# Side chain by side chain: a minibinder for a glycerol dehydratase reactivation factor

A lysine sits in a loop near the end of the small subunit of glycerol dehydratase reactivation factor, offering a long, charged side chain in a site rich in leucines and prolines. That subunit was the target for a series of variants of an 88-residue minibinder.

Target sequence: MSGCRGEIEADDEIPRIFIRCLSDDIPELVQYIEHGIEEEGVSWVVQHGYDGDGVAVAHEASYDSSLKIGVSVHDSRVVIHHKQLPSDDPLFDIDQTSPETARKLGSNSARLAKKTPLKPIG

Starting binder: MRKFPFFVNIVLEGEEGNTLISAKTEKELRKIFVDWLNDLGEDVPESLVDVKFEDLKEHLGGYDVEVHKTQINPDRISFNIELKKKLQ

This is the structural model for those sequences.
Amino acid sequence: MSGCRGEIEADDEIPRIFIRCLSDDIPELVQYIEHGIEEEGVSWVVQHGYDGDGVAVAHEASYDSSLKIGVSVHDSRVVIHHKQLPSDDPLFDIDQTSPETARKLGSNSARLAKKTPLKPIG
Amino acid sequence: MRKFPFFVNIVLEGEEGNTLISAKTEKELRKIFVDWLNDLGEDVPESLVDVKFEDLKEHLGGYDVEVHKTQINPDRISFNIELKKKLQ
Repeated sequence: MSGCRGEIEADDEIPRIFIRCLSDDIPELVQYIEHGIEEEGVSWVVQHGYDGDGVAVAHEASYDSSLKIGVSVHDSRVVIHHKQLPSDDPLFDIDQTSPETARKLGSNSARLAKKTPLKPIG
Repeated sequence: MRKFPFFVNIVLEGEEGNTLISAKTEKELRKIFVDWLNDLGEDVPESLVDVKFEDLKEHLGGYDVEVHKTQINPDRISFNIELKKKLQ
């Protein structure tokens, strides 16, 4: 299981969690999210250059993900969303996220994909 | 205040579909759970709406049941429910 940063082919068959950064670069915090997903054995992709509302970006990402999970990152704010949840009620919306919390959030996004119990945050 | 403080992910082994739901109360989740199973043809009793998810194992005799309840945020409780039908 692995992740990537940047473009994937439109016909990519690998199920992936989509992480979308609201910035032109990829924040350092993202690597901890990636570690959390990797530890759970799920694939992901990191994309950047998004703008607007982080909750909306995460929810739109969940529609593009065959795993139905979208993550947005803006500075230290991390949002985890799912296609089936109401658009204004993401599963997690954490500000001032530490590296440790980011790793748990990554793990939880992957656990949501695997349908296994989630870890406490906070 | 969190709009939907209760969340559940329901898995029935052998079914492709799962149900991922949030709600204002656990009782709403329990009703959706019972309705979902009966829509799938499982014929579970309506009285299960009055049974806490933690106690399902004791009230669903035809199934192997795993339930995990986790306070995932200070304002949100998550349930993960996995069901396997027992073979006769």

Every structure and binding outcome here was predicted by a computer model, and none was measured. Each round made one change to the best design so far.

## Round 1: Histidine in place of Phe7

Phe7, on the binder's first strand, lay against the target's Leu85, Leu91 and Leu112. With histidine there, predicted binding was reduced. Only the Leu91 contact remained, suggesting that a smaller, more polar ring suited this leucine patch poorly.

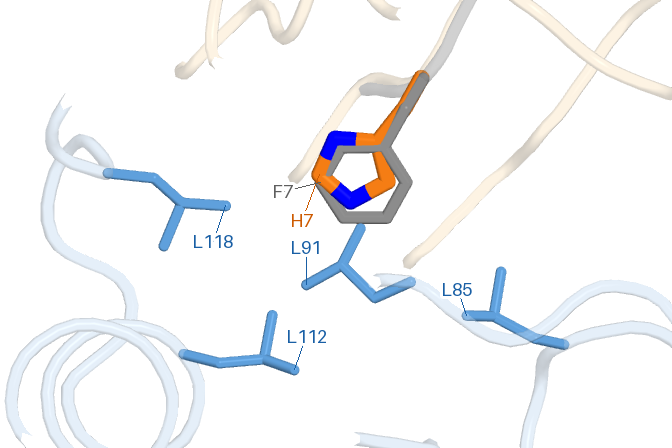
Binder Phe7 (gray) changed to histidine (orange), with target Leu85, Leu91, Leu112 and Leu118 in blue. These views use one predicted model apiece and draw its polar contacts as dashes; a bond that most other predictions lack is treated as absent in the text.

## Round 2: Methionine in place of Arg76

On the binder's fourth strand, Arg76 formed a salt bridge with target Asp89 and hydrogen bonds to the backbone of Pro90 and Leu91. Methionine left predicted affinity about the same and was not kept. It rested on target Leu91 and Phe92, so nonpolar contact may have offset the lost polar bonds.

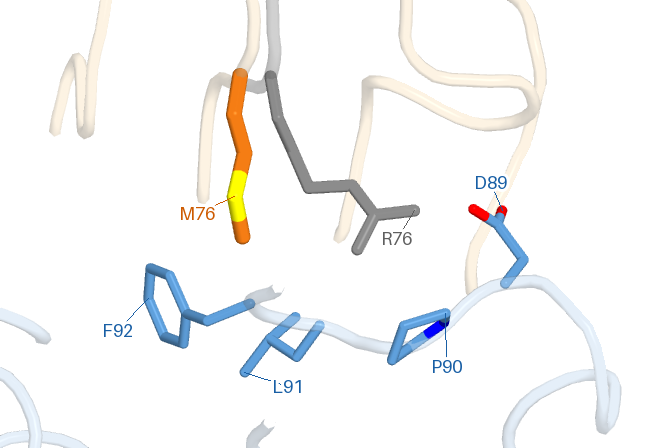
Methionine replacing binder Arg76, with target Asp89, Pro90, Leu91 and Phe92.

## Round 3: Tyrosine in place of Ile72

Ile72, on the binder's third strand, touched target Phe92 and Leu118 and paired backbone to backbone with Ile121. Tyrosine brought a predicted loss. It kept those contacts and reached target Leu91, but binder Arg2, Lys3 and Phe4 each lost an interaction. The larger ring may have shifted the binder's seating.

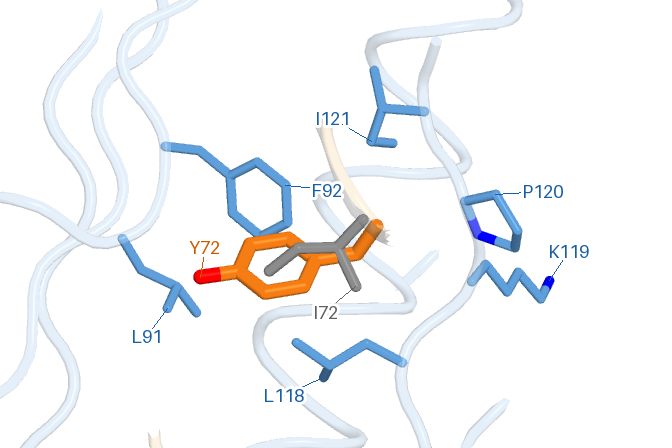
Tyrosine replacing binder Ile72, with target Leu91, Phe92, Leu118 and Ile121.

## Round 4: Asparagine in place of His68

The binder's His68, also on the third strand, leaned on target Pro117. Predicted binding was essentially unchanged with asparagine, so histidine stayed. Asparagine met the same proline, suggesting that this contact did not require a ring.

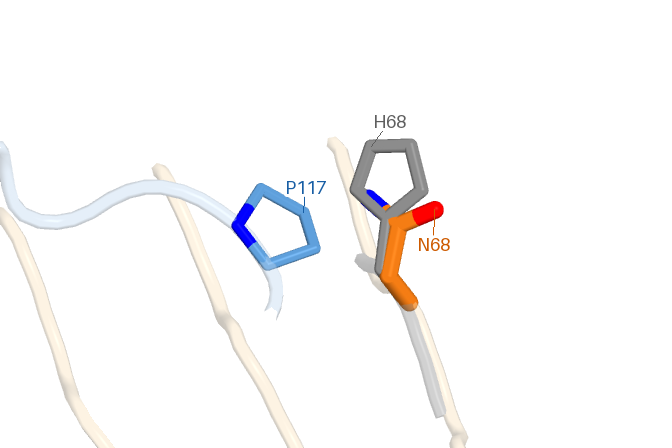
Asparagine replacing binder His68, with target Pro117.

## Round 5: Asparagine in place of Ser22

Ser22, on the binder's second strand, only grazed target Leu85, Pro86 and Asp89. The variant was about as likely to bind, by the model, and was set aside. Asparagine just brushed Leu85, so probably neither side chain contributed much.

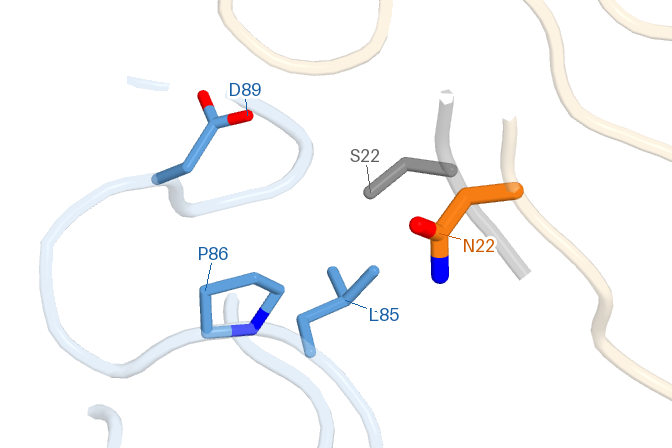
Asparagine replacing binder Ser22, with target Leu85, Pro86 and Asp89.

## Round 6: Glutamate in place of Phe7

This change put an acid where the binder's ring met target Leu85, Leu91 and Leu112. Predicted affinity was lower. Glutamate made only glancing contact with target Leu91 and Leu118. As with histidine, the likely cost was lost hydrophobic packing.

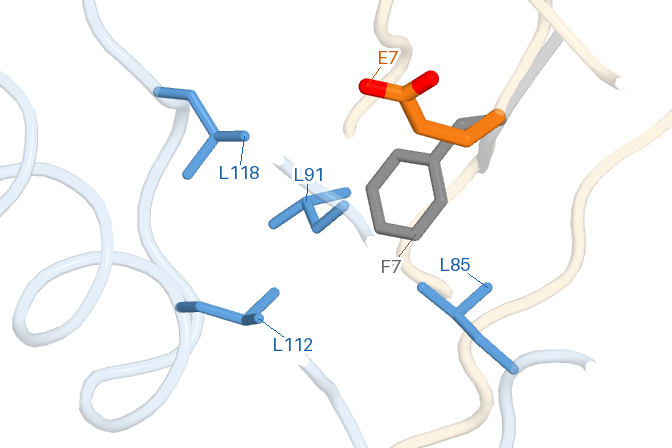
Glutamate replacing binder Phe7, with target Leu85, Leu91, Leu112 and Leu118.

## Round 7: Phenylalanine in place of Thr70

Thr70, on the binder's third strand, sat against target Pro120. Phenylalanine caused a large predicted loss. The ring met target Leu118 instead, while binder Phe7, Asn73 and Arg76 each lost a contact. It was probably too bulky for threonine's place.

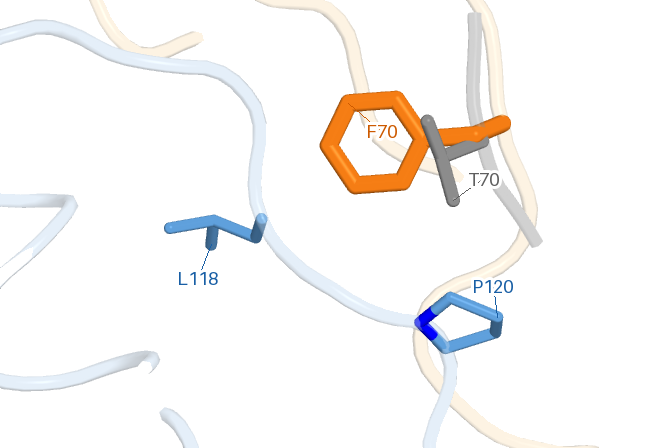
Phenylalanine replacing binder Thr70, with target Leu118 and Pro120.

## Round 8: Tryptophan in place of Asn73

Further along that strand, binder Asn73 touched target Phe92. Tryptophan made no clear difference to predicted binding and was not carried forward. It left Phe92 for target Ile94, Ile121 and Gly122, apparently an even trade.

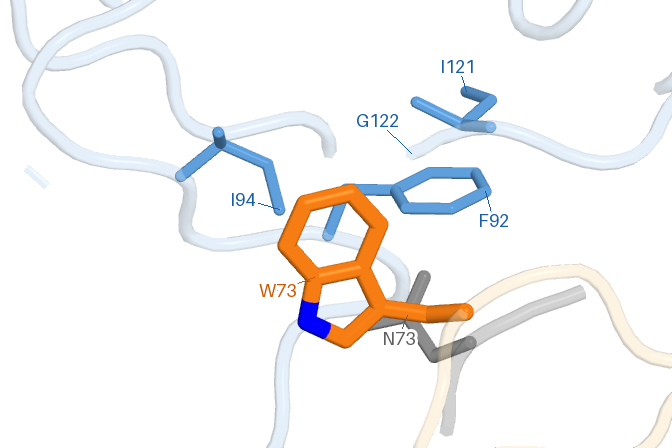
Tryptophan replacing binder Asn73, with target Phe92, Ile94, Ile121 and Gly122.

## Round 9: Glutamate in place of His68

The binder histidine resting on target Pro117 became an acid. By the model, this design was less likely to bind. Glutamate found no lasting partner, and binder Thr70 came away from target Pro120. Since asparagine had held Pro117 without penalty, losing the proline contacts may explain the difference.

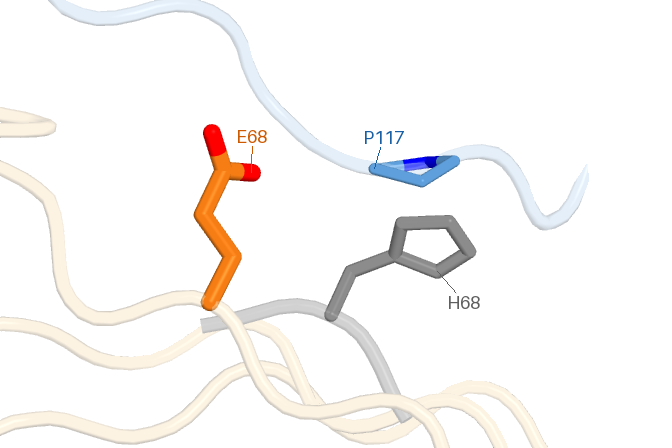
Glutamate replacing binder His68, with target Pro117.

## Round 10: Phenylalanine in place of Ile72

Phenylalanine replaced the binder isoleucine lying against target Phe92 and Leu118. Predicted affinity was much lower. The local contacts and backbone bond survived, but binder Phe7 lost target Leu85 and Leu112. Both aromatic replacements may have fitted less well than branched isoleucine, though why this one cost more than tyrosine was uncertain.

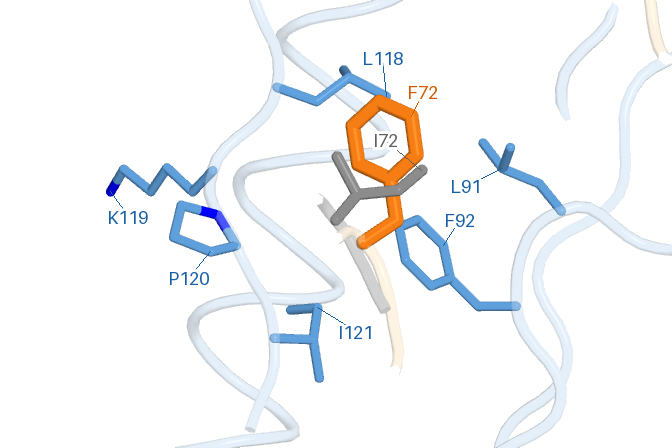
Phenylalanine replacing binder Ile72, with target Leu91, Phe92, Leu118 and Ile121.

## Round 11: Glutamate in place of Asn73

The binder's neutral amide beside target Phe92 became a longer, negatively charged side chain. The result was a large predicted gain, and this variant replaced the start as the best design so far.

Glutamate still touched Phe92. Elsewhere, binder Glu16 and Asn18 gained backbone hydrogen bonds to target Lys115 and Gln84, respectively, while binder Arg2 lost its salt bridge to target Asp89. The binder may have settled differently, but the local contacts did not explain the gain.

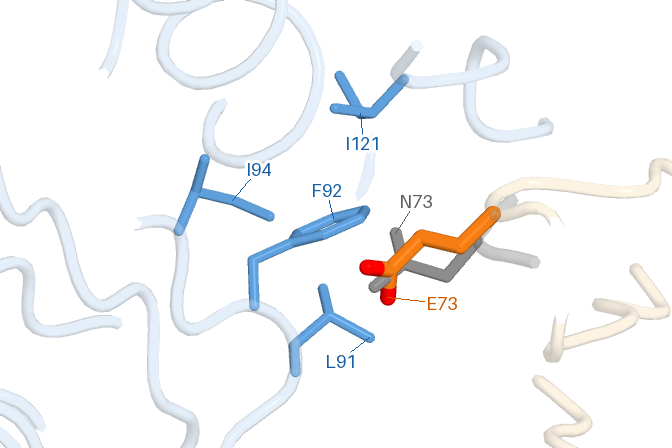
Glutamate replacing binder Asn73, with target Leu91, Phe92, Ile94 and Ile121.

## Round 12: Lysine in place of Thr19

Thr19, on the binder's second strand, had no consistent contact with the target. Lysine improved predicted binding and was kept alongside Glu73. It only skimmed target Gln84, but neighboring binder Leu20 now nestled against that glutamine and made a backbone hydrogen bond to it. Binder Phe7 also reached target Leu118, so the benefit may have been indirect.

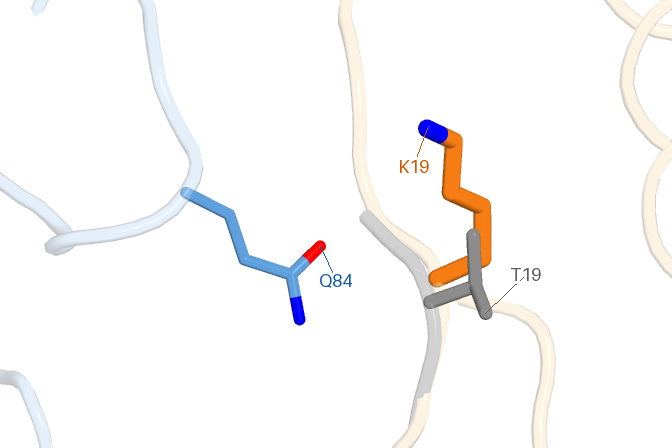
Lysine replacing binder Thr19, with target Gln84.

## Round 13: Glutamate in place of Asn80

Asn80, on the binder's fourth strand, hydrogen-bonded to the backbone of target Lys115 and touched Pro117. Glutamate lowered predicted affinity. The proline contact remained but the bond disappeared, plausibly because a carboxylate cannot donate a hydrogen bond as an amide can.

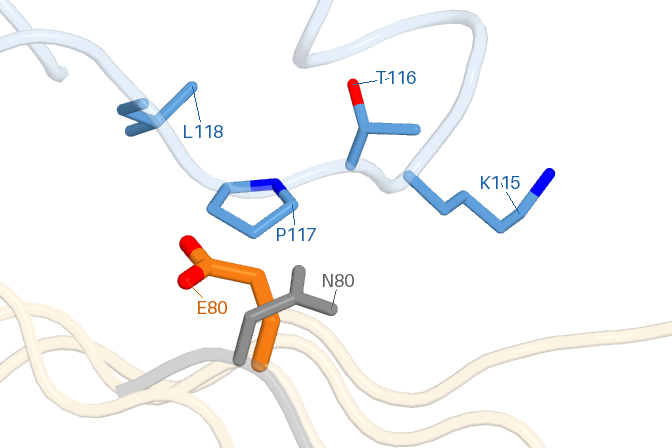
Glutamate replacing binder Asn80, with target Lys115, Thr116, Pro117 and Leu118.

## Round 14: Tyrosine in place of Leu20

From the binder's second strand, Leu20 tucked among target His82, Gln84, Leu85 and Leu112. Predicted binding was sharply reduced with tyrosine. It added a hydrogen bond to the Leu112 backbone but lost Leu85, and binder Glu16 lost its bond to target Lys115. The space probably suited a compact, nonpolar side chain better.

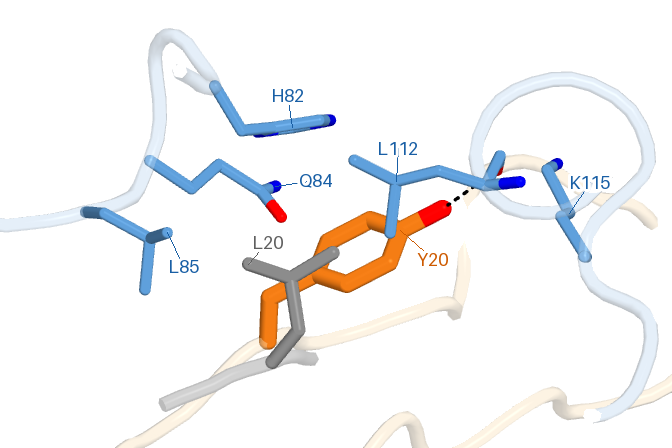
Tyrosine replacing binder Leu20, with target His82, Gln84, Leu85, Leu112 and Lys115.

## Round 15: Arginine in place of Lys19

This change preserved the positive charge where binder Lys19 lightly met target Gln84. The model made the variant far less likely to bind. Arginine's contact was similarly faint, while binder Asn80 lost its bond to target Lys115 and binder Lys3 gained a salt bridge to target Asp88. The lost bond may have mattered, but hardly explained so large a drop.

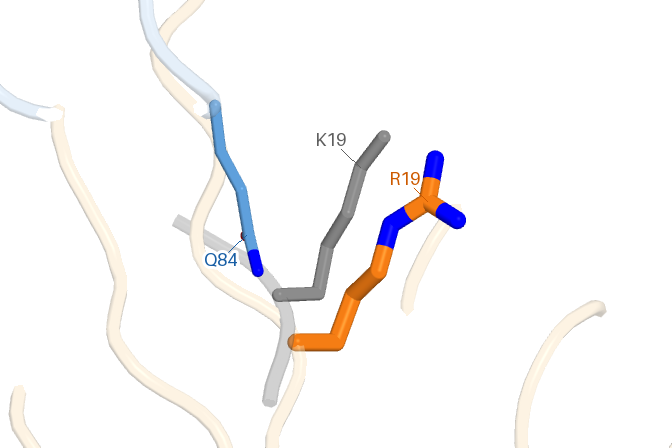
Arginine replacing binder Lys19, with target Gln84.

## Round 16: Glutamate in place of Val11

Val11, on the binder's first strand, pressed against target Lys115. Glutamate produced a large predicted loss. It formed a salt bridge with that lysine, but binder Glu16 lost its backbone bond there, and binder Phe7 and Glu73 lost target Leu118 and Ile121, respectively. The charge pair apparently could not repay the lost packing and the cost of shedding water.

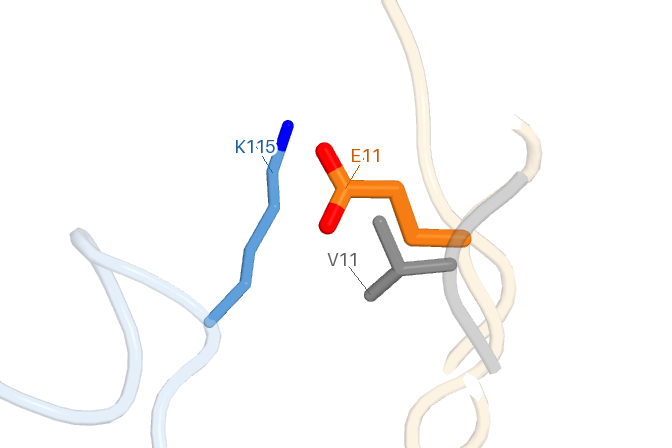
Glutamate replacing binder Val11, with target Lys115.

## The best design overall

The design from round 12, carrying Lys19 and Glu73, ranked highest. Its predicted binding was far better than the start's, and its interface was modelled with confidence.

Final binder: MRKFPFFVNIVLEGEEGNKLISAKTEKELRKIFVDWLNDLGEDVPESLVDVKFEDLKEHLGGYDVEVHKTQIEPDRISFNIELKKKLQ

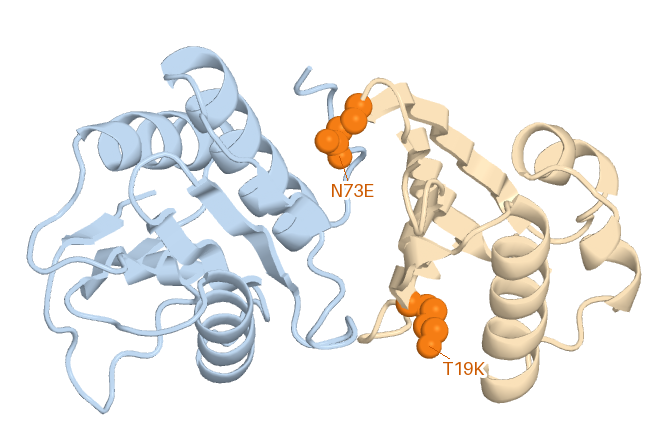
The final complex, with the target pale blue, the binder pale orange, and binder Lys19 and Glu73 as orange spheres.

## What this target wants from a binder

The predictions favored closely fitted hydrophobic side chains: binder Phe7 and Leu20 on the target's leucines, Ile72 against target Phe92 and Leu118, and Val11 beside target Lys115. Along the target's prolines, they favored a small threonine at binder position 70 and histidine or asparagine at 68.

Among the binder's polar residues, they preferred an amide at 80 to bond with the backbone of target Lys115, glutamate at 73, and lysine specifically at 19. The last two came with new backbone hydrogen bonds elsewhere in the interface. Asparagine at 22 and methionine at 76 were tolerated in the starting design.

The changes to avoid, by the model, were aromatic rings at binder positions 20, 70 and 72, polar replacements at 7, glutamate at 11, 68 or 80, and arginine at 19. A new salt bridge or hydrogen bond did not by itself ensure a predicted gain.